Client: A tyrosine on a strand near the target's C-terminus stands out in this site, an aromatic ring beside lysine and aspartate side chains. The target is a DUF4279 domain-containing protein from Bacillota, possibly just one domain of it, and the binder is a nanobody.

Target: MDNTNVLVDFRIIGDNYNIQEITDILLIKPSRYWKSGDDILQTGRKYDCTEWIFSTGYEETLDISTQIKKIKSIFLEKSNQLVSLREKYNLKYCIEIVIKIENNAVPAIYLDSEIINFAAIIGATFDFDTYINF

Starting nanobody: QVQLVESGGGLVQPGGSLRLSCAASRSSFTVLDFGWYRQAPGKERESVASHDRKGKTYYADSVKGRFTISRDNAKNTVYLQMNSLKPEDTAVYYCTTLEPFTGEDSWGQGTQVTVSS

Consultant: Every structure and outcome here is computed, not measured. Numbering runs sequentially along each chain, with no antibody scheme. That tyrosine is the target's Tyr131, and the nanobody's three binding loops, CDR1 to CDR3, all meet it in the starting model.

Client: Against the start, is G103Q in CDR3 a gain, a loss or neutral for binding?

Consultant: Neutral, by prediction. Binder Gly103 has no lasting contact, while glutamine rests against target Arg32. Binder Ser28 loses its hydrogen bond to target Lys100, which may offset that. The start remains the running best.

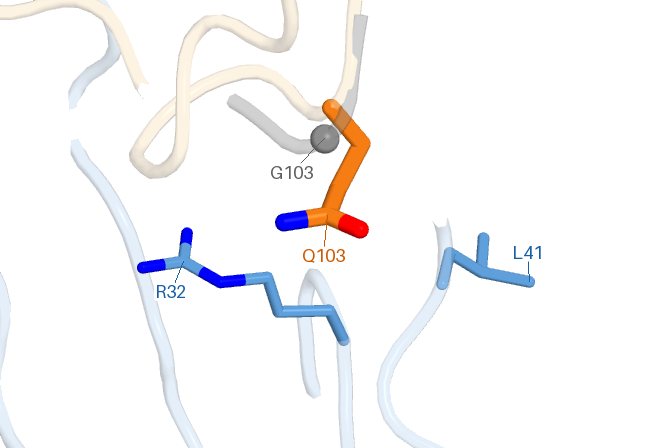
G103Q beside target Arg32 and Leu41, with the old side chain gray, the new one orange and the target's residues blue. Each close-up shows one of several predicted models, with close polar atoms joined by dashes; the text counts only contacts that most of the models share.

Client: Do S27G and V31P in CDR1 make the association less stable?

Consultant: Yes, far less in the prediction, with no reliable pose. Binder Ser27 only grazes target Asp2, but Val31 lies against target Lys100 and Tyr131. Glycine loosens a backbone and proline constrains it, so either could reshape the loop.

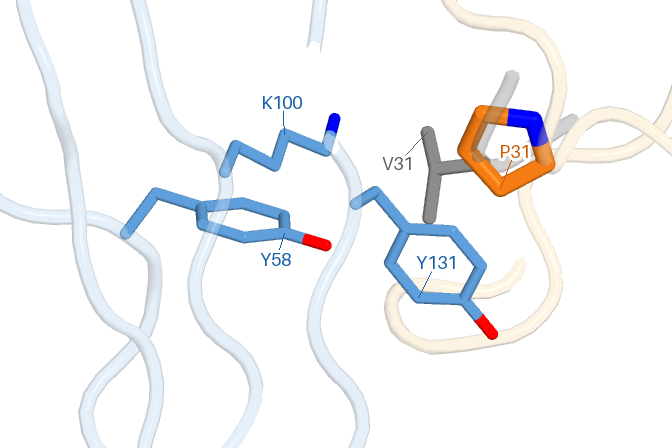
V31P with target Tyr58, Lys100 and Tyr131.

Client: Would F29S, also in CDR1, make a stronger or weaker candidate?

Consultant: Much weaker, it seems, since the model finds no convincing placement. Binder Phe29 hardly reaches target Asn133, so contacts don't explain this. The ring may support the loop from within.

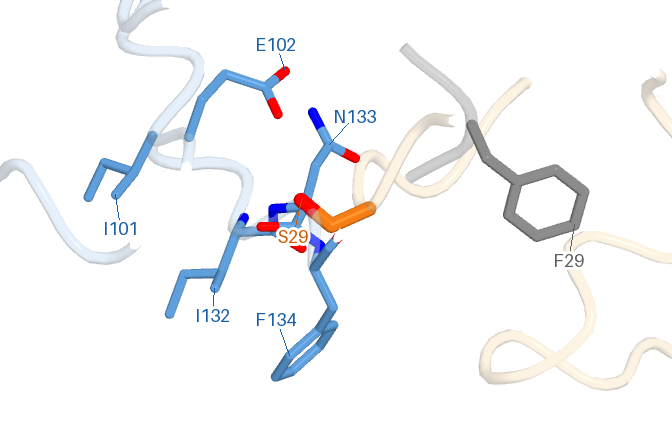
F29S laid onto the earlier pose, near target Ile132, Asn133 and Phe134.

Client: Say whether R53P with Y58G, both in CDR2, raises binding.

Consultant: It doesn't; predicted binding drops sharply and the pose becomes uncertain. Binder Arg53 lies against and hydrogen-bonds to target Tyr131, while binder Tyr58 covers the target loop at Thr43, Gly44 and Arg45. Neither replacement has that reach, and either loss could matter.

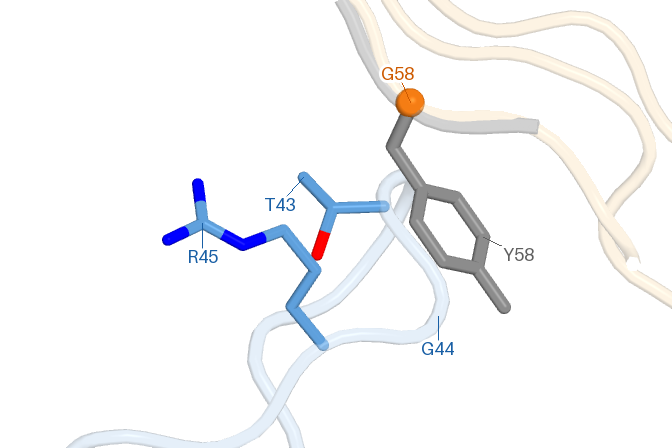
Y58G laid onto the earlier pose, near target Thr43, Gly44 and Arg45.

Client: How would you label F101I in CDR3?

Consultant: A large predicted loss, without a dependable pose. Binder Phe101 nestles among target Leu7, Glu96, Val98, Asp129 and Tyr131, and its backbone hydrogen-bonds to target Arg32. Isoleucine is hydrophobic too, so this patch probably needs the size or flatness of a ring.

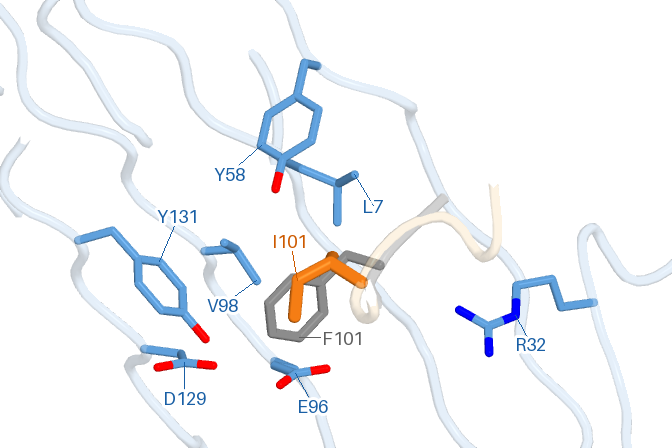
F101I among target Leu7, Glu96, Val98, Asp129 and Tyr131.

Client: Do T30G in CDR1 and Y58E in CDR2 destabilize the complex?

Consultant: Yes, severely in the model, which settles on no clear pose. Binder Thr30 hydrogen-bonds to target Asn133 and the backbone of Ile132, and glycine lacks its hydroxyl. Glutamate could in principle pair with target Arg45, but gives up the ring of binder Tyr58. I can't separate the two effects.

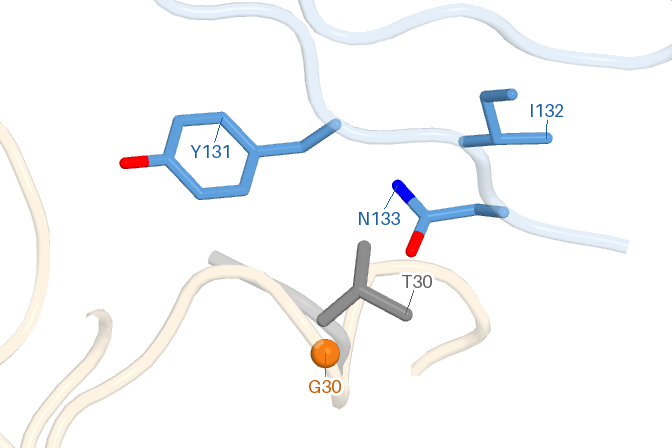
T30G laid onto the earlier pose, near target Tyr131, Ile132 and Asn133.

Client: Is the design with L98V in CDR3 stronger or weaker?

Consultant: Stronger, by prediction. Binder Leu98 only brushes target Leu41 and Gln42. Valine sits against Gln42, and binder Trp107 now does too, so the shorter side chain may let that loop nestle closer. This becomes the running best.

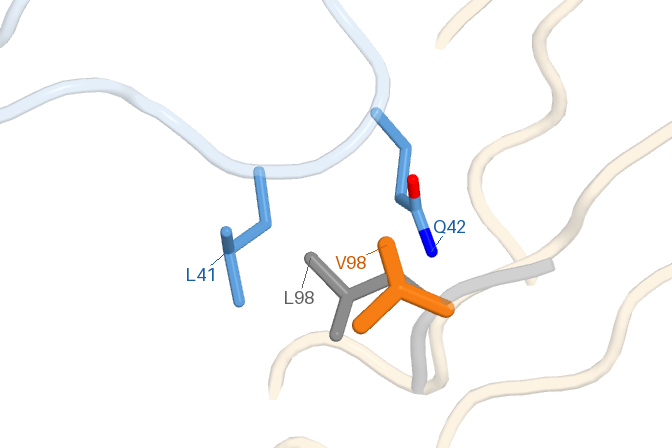
L98V beside target Leu41 and Gln42.

Client: Does adding S28Q in CDR1 and R53S in CDR2 raise binding?

Consultant: It doesn't; computed binding falls steeply, with no trustworthy pose. Binder Ser28 now only skims the target around Lys100 and Asn133, where glutamine might crowd. Serine at binder position 53 is probably too short to keep arginine's hold on target Tyr131. Either could be responsible.

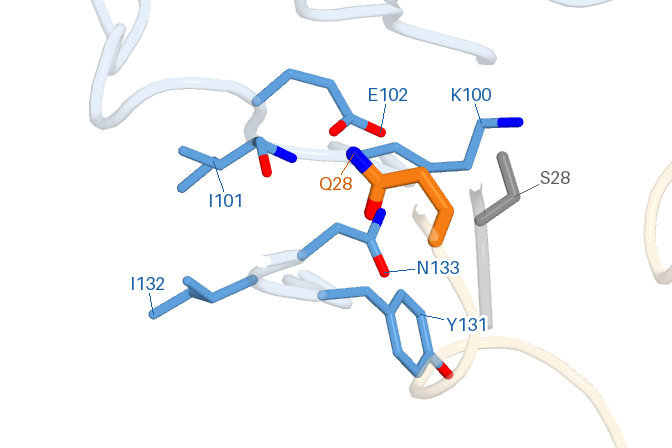
S28Q laid onto the earlier pose, near target Lys100, Glu102 and Asn133.

Client: Gain, loss or neutral for G103Q together with D105V in CDR3?

Consultant: A predicted gain. Binder Gln103 lies against target Arg32 and Leu41, where glycine offered nothing steady. Binder position 105 trades a hydrogen bond to target Gln42 for nonpolar contact with it. Binder Val98 also reaches target Leu41, though binder Tyr58 leaves target Thr43. G103Q alone was neutral on the start, so the valine or the combination may matter. Both swaps join the running best.

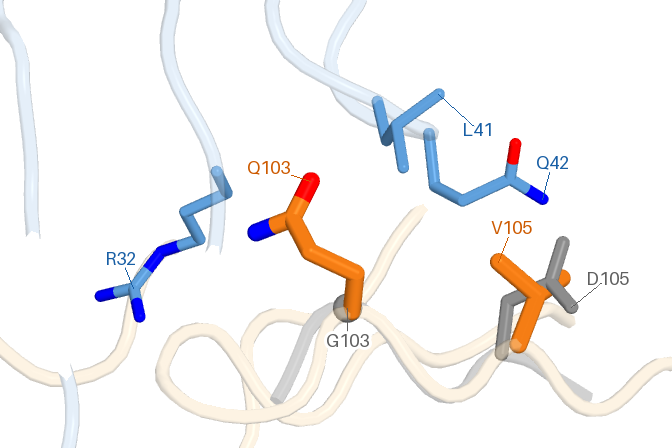
G103Q and D105V with target Arg32, Leu41 and Gln42.

Client: Do E99D and P100Q, also in CDR3, make the association less stable?

Consultant: No, it is modelled as more stable. Binder Asp99 keeps glutamate's hydrogen bond and contact with target Tyr58. Binder Pro100 by now only grazes target Arg32, whereas Gln100 bonds to it through the backbone and also hydrogen-bonds to the backbone of target Leu41. Binder Phe101 loses touch with target Glu96. The new bonds are a plausible cause, but neither swap is isolated, and both enter the running best.

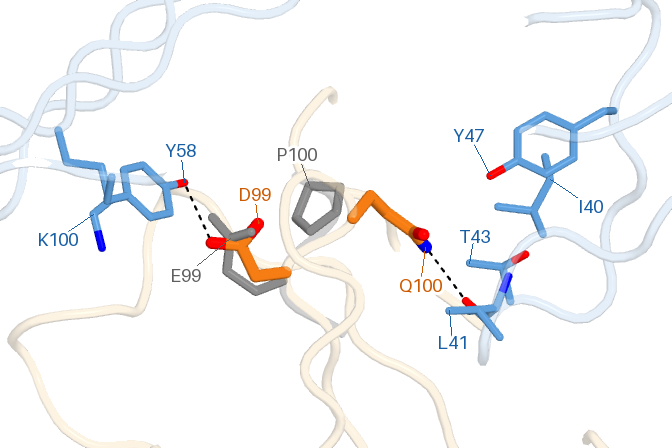
P100Q and E99D with target Ile40, Leu41 and Tyr58.

Client: Would F101Q with Q103W in the same loop be stronger or weaker?

Consultant: Far weaker, it seems, and no credible pose emerges. Polar glutamine replaces the ring lying on target Leu7, Val98 and Tyr131, while tryptophan adds bulk by target Arg32 and Leu41. Losing the ring could suffice, given F101I, but tryptophan may contribute.

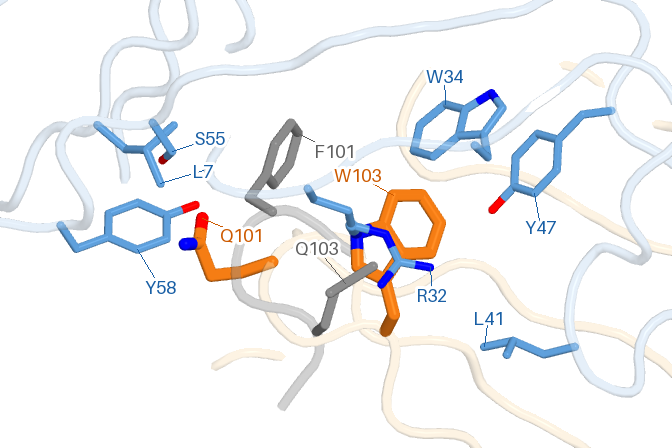
F101Q and Q103W with target Leu7, Arg32 and Leu41.

Client: Say whether S27T with V31Y in CDR1 raises binding.

Consultant: It doesn't; the prediction is lower. Binder Thr27 loses serine's faint contacts, and Tyr31 meets target Lys100 and Tyr131 as valine does. Binder Ser28 and Asp33 pick up contacts, but Thr30 loses hydrogen bonds to target Ile132 and Asn133. Perhaps the larger ring nudges the loop off that strand.

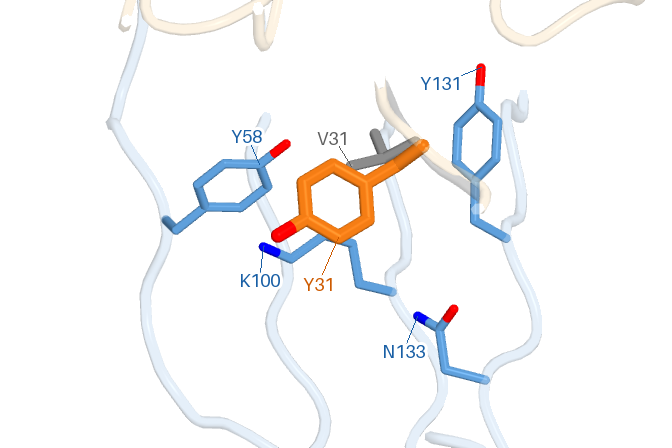
V31Y with target Lys100, Tyr131 and Asn133.

Client: What label goes on T30W in CDR1 with Q103I in CDR3?

Consultant: A predicted loss. Binder Trp30 only skims target Tyr131, Ile132 and Phe134, without threonine's hydrogen bonds. Binder Ile103 keeps target Leu41 but loses Arg32, and the salt bridge from binder Lys54 to target Asp129 disappears. Greasier side chains apparently don't repay those losses.

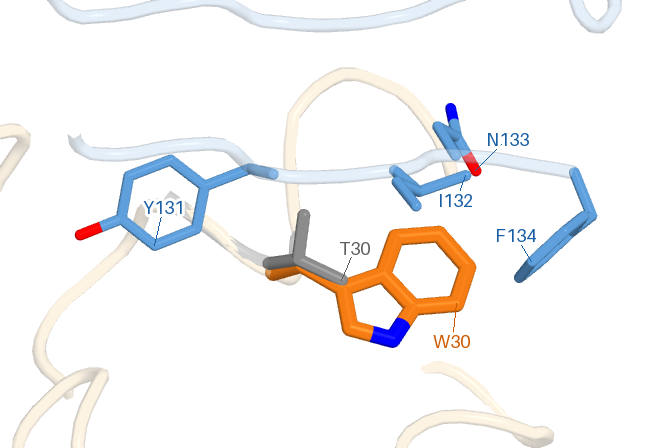
T30W beside target Tyr131, Ile132, Asn133 and Phe134.

Client: Does R26Y in CDR1 destabilize the association?

Consultant: No, computed stability is about the same. Binder Arg26 has no persistent contact, and tyrosine merely brushes target Asp2 and Lys100, as suits a peripheral position. The running best is unchanged.

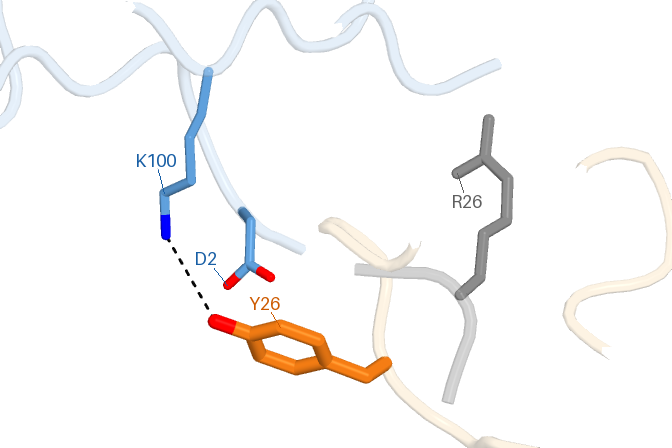
R26Y near target Asp2 and Lys100, with the old binder laid onto the new pose.

Client: Stronger or weaker with V98D and Q100L in CDR3?

Consultant: Much weaker by prediction, with the pose unresolved. Aspartate puts a charge where binder Val98 meets target Leu41 and Gln42, and leucine has no amide to bond as binder Gln100 can. Both plausibly hurt.

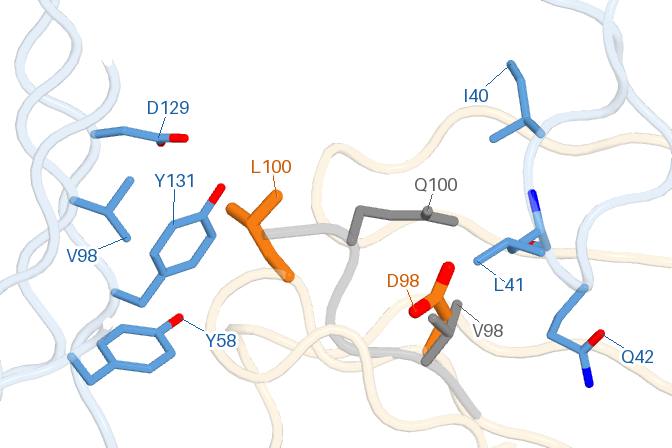
Q100L and V98D laid onto the earlier pose, near target Ile40, Leu41 and Gln42.

Client: Does V105D, restoring the original CDR3 residue, raise binding?

Consultant: It doesn't; it lowers predicted binding. Aspartate still touches target Gln42 and regains its hydrogen bond, while binder Phe101 and Trp107 recover contacts, so contacts alone don't explain it. Shielding a charge from water may cost more than the bond returns. This lone swap supports a role for valine in the earlier gain.

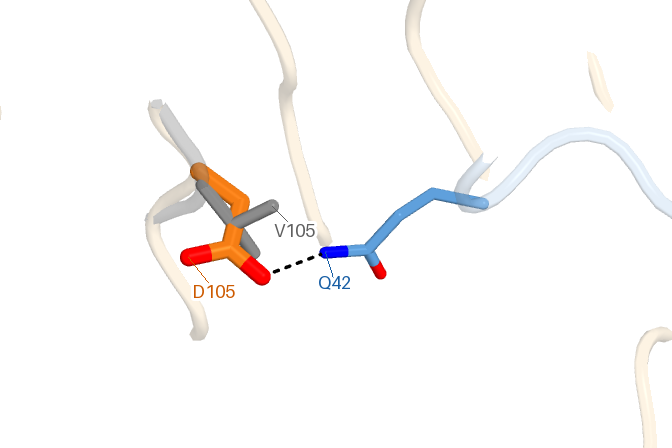
V105D beside target Gln42.

Client: Gain, loss or neutral for R26W with D33E in CDR1?

Consultant: A large predicted loss. Binder Trp26 reaches target Met1, where arginine held nothing. Binder Asp33 only grazes target Thr43, while Glu33 forms a salt bridge with target Arg45 and binder Asp52 loses its own. Binder Ser50 shifts from target Thr43 to Arg45, and binder Arg53 pairs with target Asp129. These rearranged contacts don't explain so large a drop.

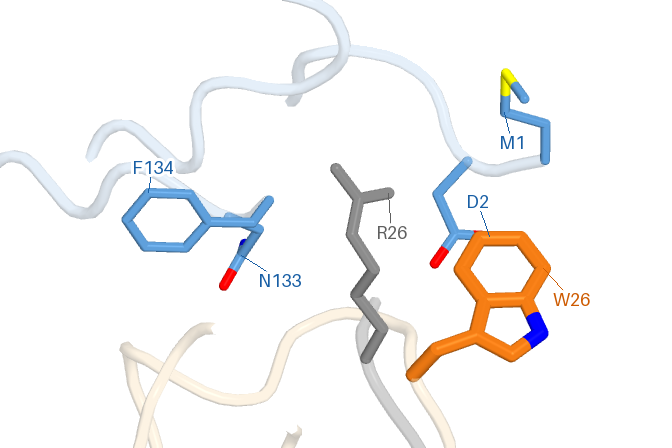
R26W near target Met1 and Asp2.

Client: Which design is best overall?

Consultant: The one carrying L98V, E99D, P100Q, G103Q and D105V, all in CDR3. It is predicted to bind far better than the start, with a confidently modelled interface.

Its sequence: QVQLVESGGGLVQPGGSLRLSCAASRSSFTVLDFGWYRQAPGKERESVASHDRKGKTYYADSVKGRFTISRDNAKNTVYLQMNSLKPEDTAVYYCTTVDQFTQEVSWGQGTQVTVSS

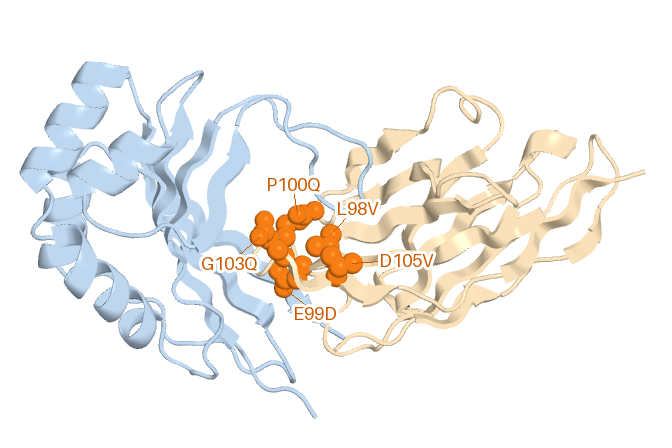
The final complex, with the target pale blue, the binder pale orange and side chains that differ from the start as orange spheres.

Client: What does this target want from a binder?

Consultant: The predictions favor an aromatic ring at binder position 101, over target Leu7, Val98 and Tyr131. They favor small, uncharged valines at binder positions 98 and 105 against target Gln42, and glutamines at 100 and 103 by target Arg32 and Leu41, with binder Asp99 bonding to target Tyr58.

Mostly from paired swaps, they also favor keeping binder Thr30 for hydrogen bonds to target Ile132 and Asn133, compact Val31 and long Arg53 on target Tyr131, and the ring of binder Tyr58 over target Gly44 and Arg45. Binder Phe29 seems needed despite its slight contact. They disfavor losing those rings, putting acids beside target Gln42, and adding bulk at binder positions 30 and 31. An extra hydrogen bond or salt bridge does not by itself make a better predicted binder.